Substitutions in a nanobody designed against Fibronectin-binding A

The target is Fibronectin-binding A from commelinids, possibly a single domain of it: MNTADVAAEVKCLRRLIGMRCANVYDITPKTYLFKLMNSSGITESGESEKVLLLMESGVRLHTTQYVRDKNTTPSGFTLKLRKHIRTRRLEDVRQLGYDRIILFQFGLGSNAHFVILELYAQGNILLTDSDFNVMTLLRSHRLL

The starting nanobody (VHH), numbered sequentially along its chain, is: EVQLVESGGGLVQAGGSLRLSCVASGITSGLKFMAWYRQPPGNERDWVATILVELTSYADSVKGRFTVSRDNAKNTLYLQMNSLEPEDTATYYCWDRLRRIWGQGTLVTVSS

Backbone model:
């Protein structure tokens, strides 16, 4: 995805603001599926409205209608994401500058957590606290 | 509301050192998404260094000579420039990537 594609995708994904993260699954070591649900949008069958958000580090970001084969044993990165963002409301989605980098804000205030996705080659996925201190990341790098 | 003010530029001889400062006002989230750019006289603005959270990157032309650091208590971003060369002569700008805000710039002149 180029920077213009990222800007367009971010604009579309902002309609998901207000949904809660019900779960996170790893599909591959670089591919993660976020199940988002809107507790106020119950279908005729009594189920909440559901959106599946796919993040592939360095490659793509989009919604999907199909559940792929999920790993039955979640990765350590998946467990860290679940610990901090499951049940949290998606509060913001934004592009950094004109870069291929997206911030997802889950929760508000001192309880907020950020998922940061890099869509360039060798890109990463980071989880941070409300002060942007790194809590975990997909690919190890030398840190400040 | 949010402002970036660079300082520390000046005239220095080749081989010398300078430390630039970029003071941010109106920011409460820290300086996690910042960059340094420079604009040589008569040329385009070139990337120098980037901070993404705790990760840093440098342009090849400054790698090993320039170091980015920050002091969150003072809301200040620093660029330490060592072993300066005449080719480093430029106006240096800090860039807030989250808010898309440029500073006003500070002029660095490196004489031979």
């Amino acid at each position: 995805m180029n920077t213009a594609d990222v800007a367009a995708e971010v604009k579309c994904l902002r309609r998901l603001i207000g949904m809660r993260c019900a779960n996170v699954y790893d599909i591959t070591p670089k591919t993660y599926l976020f199940k988002l649900m809107n507790s106020s949008g119950i279908t005729e069958s009594g189920e909440s409205e559901k959106v599946l958000l796919l993040m592939e580090s360095g490659v793509r970001l989009h919604t999907t209608q199909y559940v792929r084969d999920k790993n039955t044993t979640p990765s350590g990165f998946t467990l860290k994401l679940r610990k901090h963002i499951r049940t949290r409301r998606l509060e913001d989605v934004r592009q950094l500058g004109y870069d291929r980098i997206i911030l997802f804000q889950f929760g508000l205030g001192s309880n907020a957590h950020f998922v940061i996705l890099e869509l360039y080659a060798q890109g990463n996925i980071l989880l941070t606290d409300s002060d942007f201190n790194v809590m975990t990341l997909l690919r190890s790098h030398r840190l400040l | 509301e949010v402002q970036l003010v660079e300082s520390g530029g000046g005239l220095v001889q080749a081989g010398g050192s300078l430390r630039l400062s970029c003071v941010a006002s109106g920011i409460t989230s820290g300086l996690k998404f910042m960059a340094w750019y420079r604009q040589p006289p008569g040329n385009e603005r070139d990337w120098v260094a980037t901070i993404l959270v705790e990760l840093t990157s440098y342009a090849d032309s400054v790698k090993g000579r320039f170091t980015v650091s920050r002091d969150n208590a003072k809301n200040t971003l620093y660029l330490q420039m060592n072993s300066l060369e005449p080719e480093d002569t430029a106006t240096y700008y800090c860039w807030d990537r989250l808010r898309r805000i440029w500073g006003q710039g500070t002029l660095v002149t490196v004489s031979s």

All structures and outcomes here are predicted by computer, and none has been tested experimentally.

The first trial makes Lys32Asn in the binder's CDR1, and predicted binding is weaker. Lys32 only grazes the target loop of Asp131, Phe132 and Asn133. Asparagine is shorter and uncharged, so it may fall short of this loop and lose an attraction to Asp131. That remains an inference, because the variant cannot be placed reliably on the target. The starting design stays as the parent sequence, the best so far and the base for the next trial.

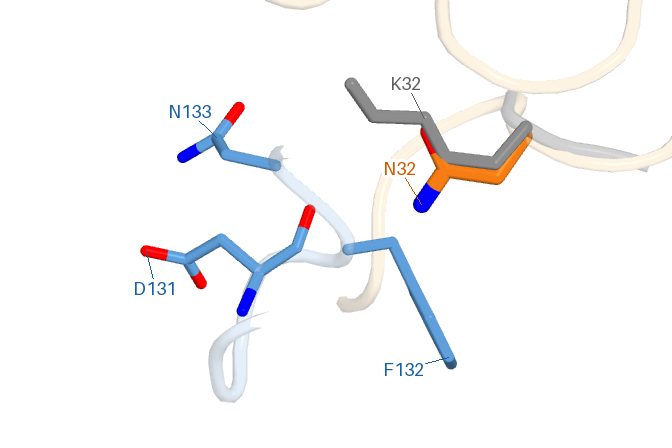
Lys32Asn is overlaid on the parent pose near target Asp131, Phe132 and Asn133, with the old side chain gray, the new one orange and the target residues blue. The close-ups each come from a single predicted structure, whose polar contacts are dashed; the text counts only contacts that most of the models share.

The second trial, Glu54Tyr in CDR2, underperforms in silico. Glu54 lies in light contact with target Val134, Arg142 and Leu143. A bulky ring may fit poorly here, or the negative charge may be useful near Arg142, but the variant's pose is too uncertain to tell. Glutamate is kept.

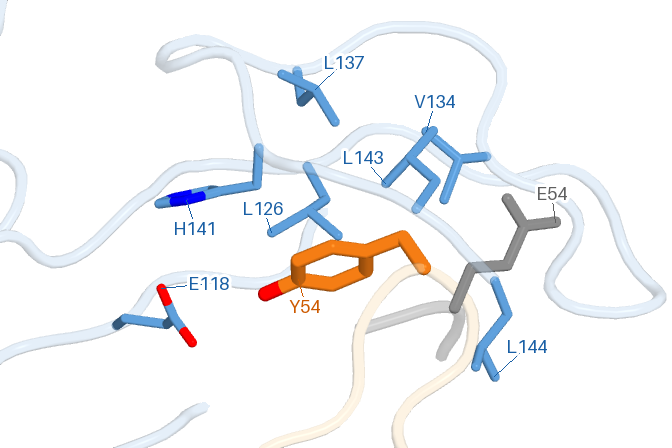
Glu54Tyr is overlaid on the parent pose among target residues including Val134, His141, Leu143 and Leu144.

With Arg100Tyr in CDR3, the third trial, the modelled interaction gets weaker. Arg100 hydrogen bonds to the backbone of target Gly97 and lies against Gly97 and Tyr98. Arginine suits such a loop because its long, flexible chain can rest on the surface while its tip reaches a backbone carbonyl. The stiffer tyrosine probably cannot do both, though no dependable pose emerges to confirm this. Arg100 stays.

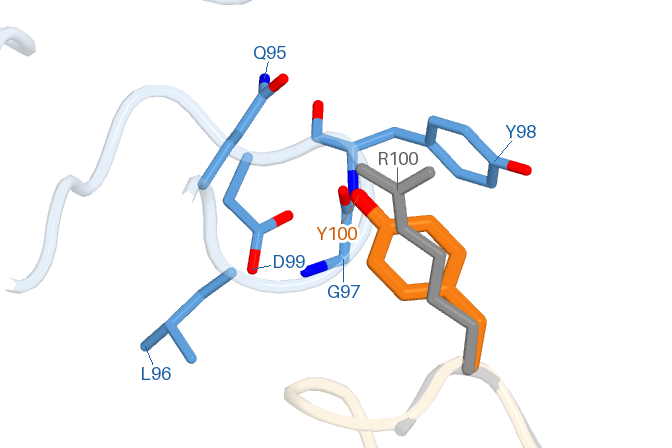
Arg100Tyr is superimposed on the parent pose beside the target stretch from Gln95 to Asp99.

The fourth trial introduces Ser29Ile in CDR1, which is predicted to destabilize the complex. Ser29 rests against target Phe132. A hydrophobic side chain might seem a natural partner for that ring, but isoleucine branches close to the backbone and may be awkward in this loop. The variant has no well-defined position on the target, and it is dropped.

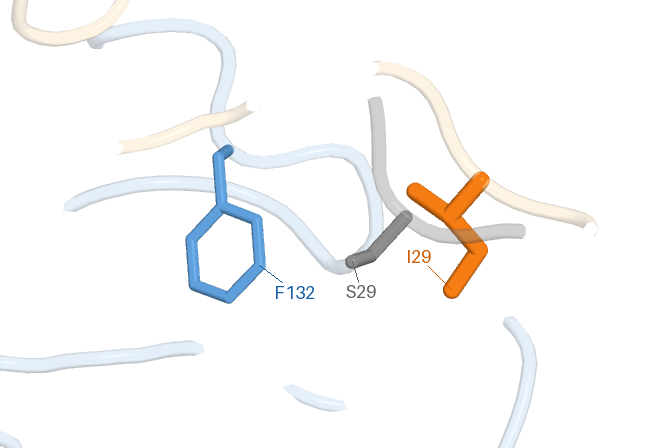
Ser29Ile is overlaid on the parent pose next to target Phe132.

The fifth trial combines Leu52His in CDR2 with Arg100Tyr, and the pair underperforms in silico. In the parent sequence, Leu52 sits against target Glu118, while Arg100 holds the target loop at Gly97. Neither replacement can be located with confidence. Since Arg100Tyr is already unfavorable alone, this result says little about histidine at position 52. Neither substitution is kept.

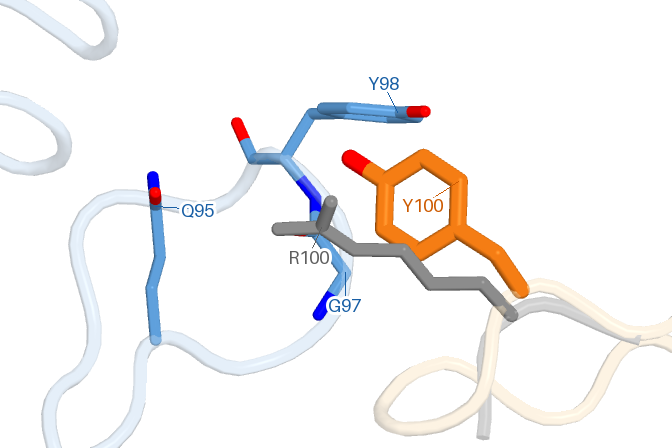
Arg100Tyr from the double variant is laid onto the parent pose near target Gln95, Gly97 and Tyr98.

In the sixth trial, Phe33Trp in CDR1 comes with Leu98Gln in CDR3, and predicted binding is weaker. Phe33 meets a hydrophobic patch of target Leu96, Ile116 and Phe132, and Leu98 leans on target Arg94. Tryptophan may crowd the patch, and glutamine may be a poorer partner for the nonpolar stem of the arginine. With an uncertain pose and both changes made together, neither can be singled out. The parent sequence is unchanged.

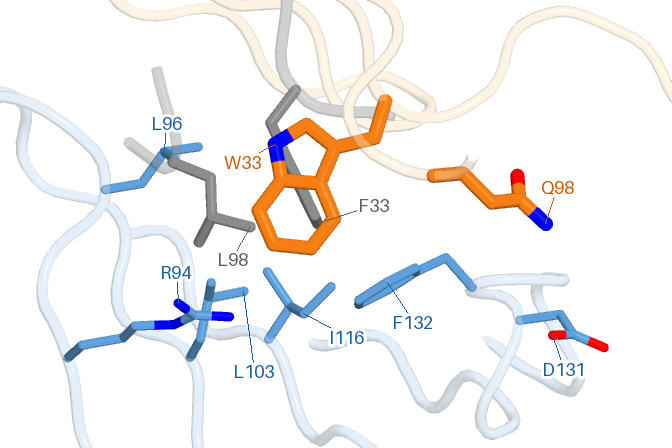
Phe33Trp and Leu98Gln are shown with target residues including Arg94, Leu96, Ile116 and Phe132.

The seventh trial tests Arg100Leu, and the modelled interaction gets weaker. A leucine side chain cannot reproduce arginine's hydrogen bond to the backbone of target Gly97. That is a plausible cause, although the variant gives no trustworthy contacts to inspect. Arginine is retained.

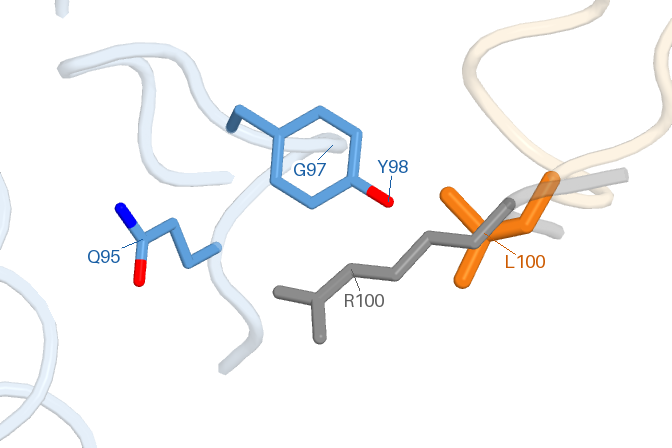
Arg100Leu appears beside target Gln95, Gly97 and Tyr98.

The eighth trial pairs Ser29His in CDR1 with Thr56Leu in CDR2, and this design outperforms the parent sequence in silico. His29 rests on target Phe132, as serine does. Thr56 has no lasting contact with the target, whereas Leu56 reaches Leu144 at the end of the target chain. Nearby, binder Val53 gains a contact with target Thr128. The new pairing of leucines is an appealing explanation because it should bury nonpolar surface, but this trial cannot divide the credit. Both substitutions enter the parent sequence.

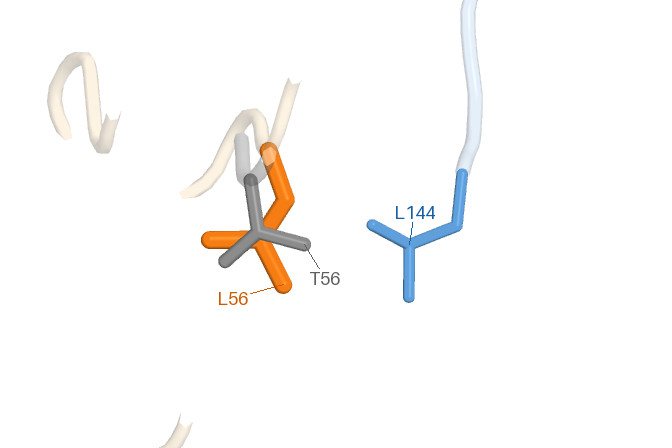
Thr56Leu is shown with target Leu144.

Phe33Leu, the ninth trial, is predicted to stabilize the complex. In the current parent sequence, Phe33 touches target Leu96, Leu103, Ile116 and Phe132. Leu33 keeps only Leu96 and Phe132, so the contacts alone do not explain the gain. Perhaps a smaller side chain that is still hydrophobic lets the surrounding loops settle more comfortably. Leu33 is carried forward with His29 and Leu56.

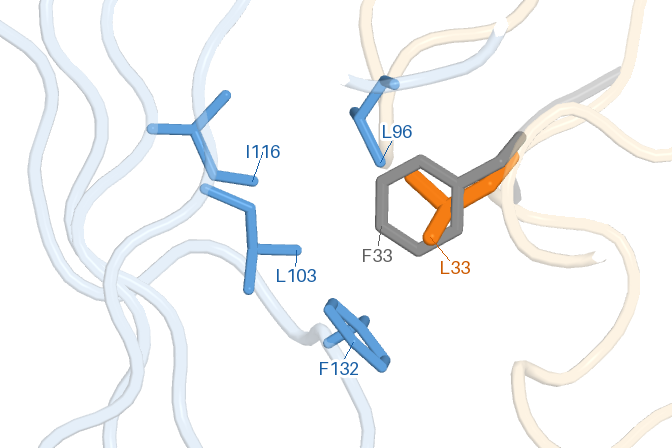
Phe33Leu is shown among target Leu96, Leu103, Ile116 and Phe132.

The tenth trial repeats Arg100Leu on the updated parent sequence, and predicted binding is weaker. This time the new contacts can be read. Leu100 still touches target Gly97, but it loses the hydrogen bond to that residue's backbone and the contact with target Tyr98. Binder Trp95 comes into contact with Gly97, apparently without making up the difference. Arg100 remains.

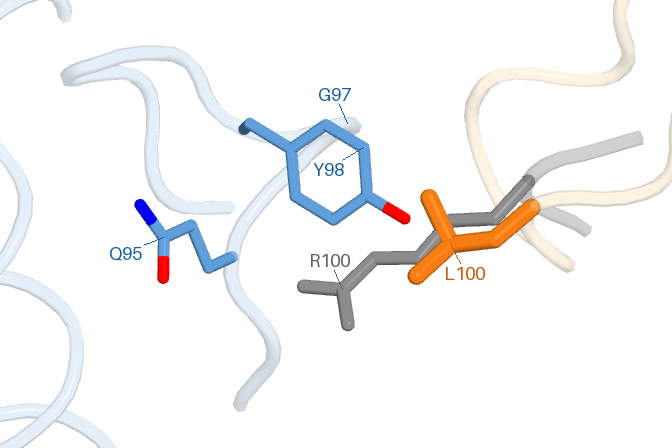
Arg100Leu is drawn in the updated binder with target Gln95, Gly97 and Tyr98.

The eleventh trial makes the reversion Leu56Thr, and the modelled interaction gets much weaker. Leu56 lies against target Leu144, and with the shorter, more polar threonine the binder no longer takes up a reliable pose. This isolates one of the substitutions from the eighth trial. In the present background, leucine matters greatly to the prediction, probably through that hydrophobic contact, while the separate value of His29 is unknown. Leu56 is kept.

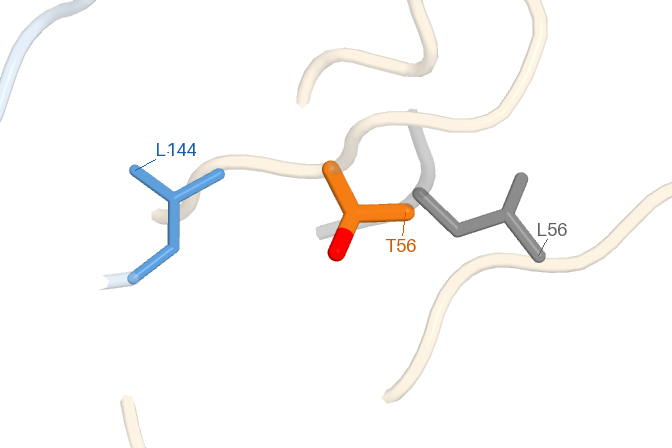
Leu56Thr appears next to target Leu144.

The twelfth trial returns to Lys32Asn, and predicted binding is far weaker. In this parent sequence, Lys32 is closely engaged: it hydrogen bonds to the backbones of target Asp131 and Phe132, lies along Phe132 and also hydrogen bonds to Asn133. Asparagine probably lacks the reach to do the same, and the variant's placement is uncertain. The penalty is larger than in the first trial, which fits a lysine that now has more to lose. It stays.

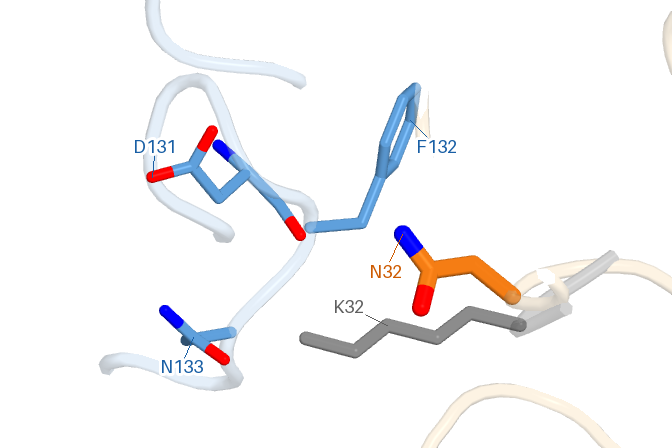
Lys32Asn is overlaid on the updated parent pose beside target Asp131, Phe132 and Asn133.

In the thirteenth trial, Arg100Ile underperforms in silico. Isoleucine behaves much like leucine, keeping contact with target Gly97 while giving up the hydrogen bond and target Tyr98, and binder Trp95 again picks up Gly97. Tyrosine, leucine and isoleucine all fall short here, which suggests that arginine's reach and charged, hydrogen-bonding tip matter more than bulk. The parent sequence keeps Arg100.

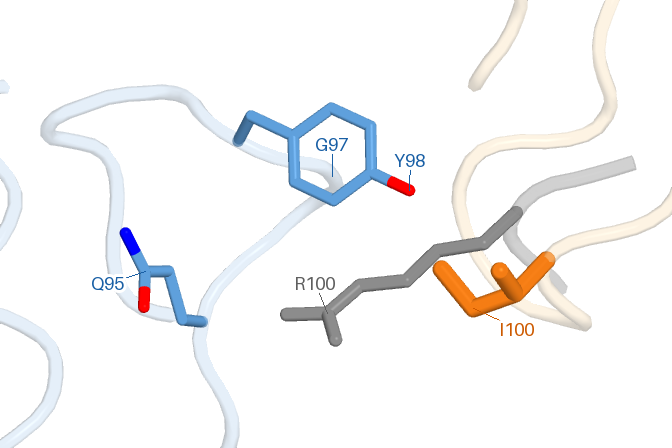
Arg100Ile is shown with target Gln95, Gly97 and Tyr98.

The fourteenth trial, Val53Trp in CDR2, is predicted to destabilize the complex severely. Val53 nestles against Leu126 and Thr128 on a target strand and Val134 in the following loop. A strand has limited freedom to move aside, so the large indole may simply not fit, although there is no reliable pose in which to see a clash. Valine is retained.

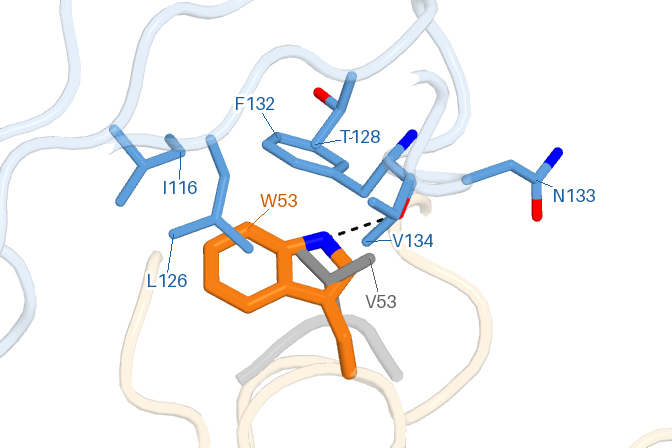
Val53Trp is drawn among target residues including Ile116, Leu126, Thr128 and Val134.

With Val53Phe in the fifteenth trial, the modelled interaction gets weaker, though less drastically than with tryptophan. Phe53 keeps target Leu126, Thr128 and Val134 and extends to Ile116 and Phe132, while the neighboring binder residue Glu54 loses its contact with Val134. The ring may gain its extra reach by displacing part of CDR2. Both aromatic substitutions are consistent with a site sized for a small side chain, and Val53 stays.

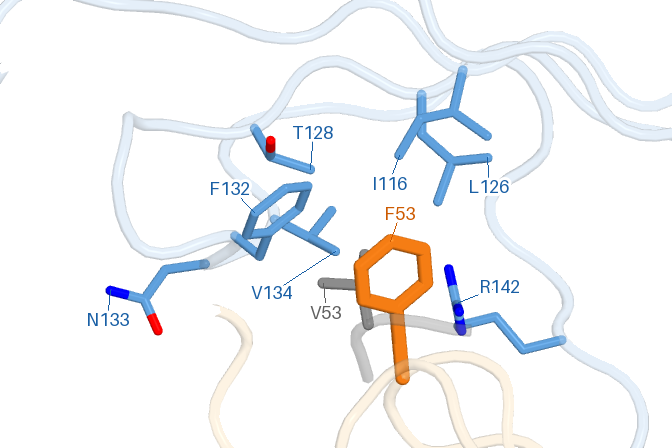
Val53Phe is shown with target residues including Ile116, Leu126, Thr128, Phe132 and Val134.

The sixteenth trial makes Arg97Leu in CDR3, and predicted binding is much stronger. Binder Arg97 forms a salt bridge with target Asp99 and a backbone-to-backbone hydrogen bond with target Gly97. Leucine gives up the salt bridge, preserves the backbone bond and settles against target Leu96. Elsewhere, binder Leu52 gains target Ile101 and binder Trp95 gains target Gly97, while binder Leu33 lets go of Leu96. Salt bridges often yield little net benefit because both charges must shed water, so covering the hydrophobic surface around Leu96 is plausibly the better trade. Leu97 is kept.

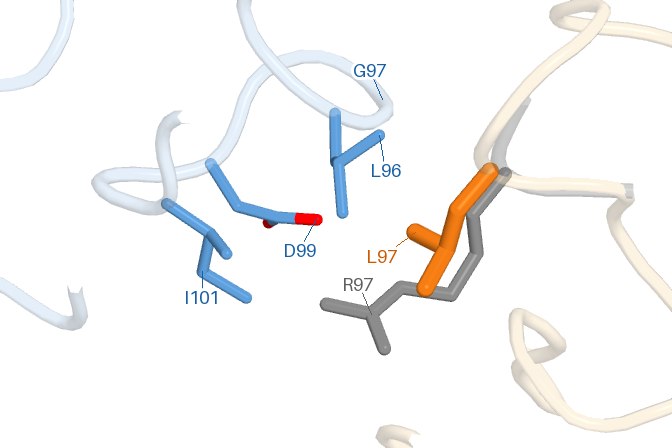
Arg97Leu is shown with target Leu96, Gly97, Asp99 and Ile101.

The best design overall carries Ser29His, Phe33Leu, Thr56Leu and Arg97Leu. It far outperforms the starting nanobody in silico, and its interface is predicted with confidence. Its sequence is: EVQLVESGGGLVQAGGSLRLSCVASGITHGLKLMAWYRQPPGNERDWVATILVELLSYADSVKGRFTVSRDNAKNTLYLQMNSLEPEDTATYYCWDLLRRIWGQGTLVTVSS

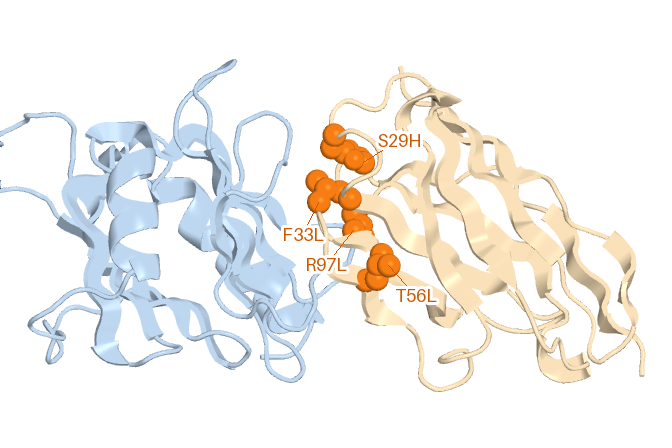
The whole final complex is shown with the target pale blue, the binder pale orange and the side chains that differ from the start as orange spheres.

Against this target, the predictions favor aliphatic side chains of modest size on the hydrophobic surfaces. The clearest cases are leucine at binder position 97, against target Leu96, and leucine at position 56, against target Leu144. Leucine is also preferred to phenylalanine at position 33, beside target Phe132, and valine suits position 53, against target Leu126, Thr128 and Val134.

The predictions also favor long, basic side chains where they can hydrogen bond to the backbone of target loops: Lys32 at target Asp131 and Phe132, and Arg100 at target Gly97. The binder's own backbone adds bonds from Leu97 to target Gly97 and from Glu54 to target Leu144. Binder His29, Leu52, Leu55, Trp95 and Leu98 complete the modelled interface, though no trial isolates their contributions.

The changes to avoid, by these predictions, are aromatic rings at positions 53 and 54, isoleucine in place of serine at 29, asparagine at 32, threonine at 56, and hydrophobic or aromatic replacements for Arg100. Touching more of the target or holding a salt bridge does not guarantee stronger predicted binding, and a side chain's fit to its particular patch appears to matter more.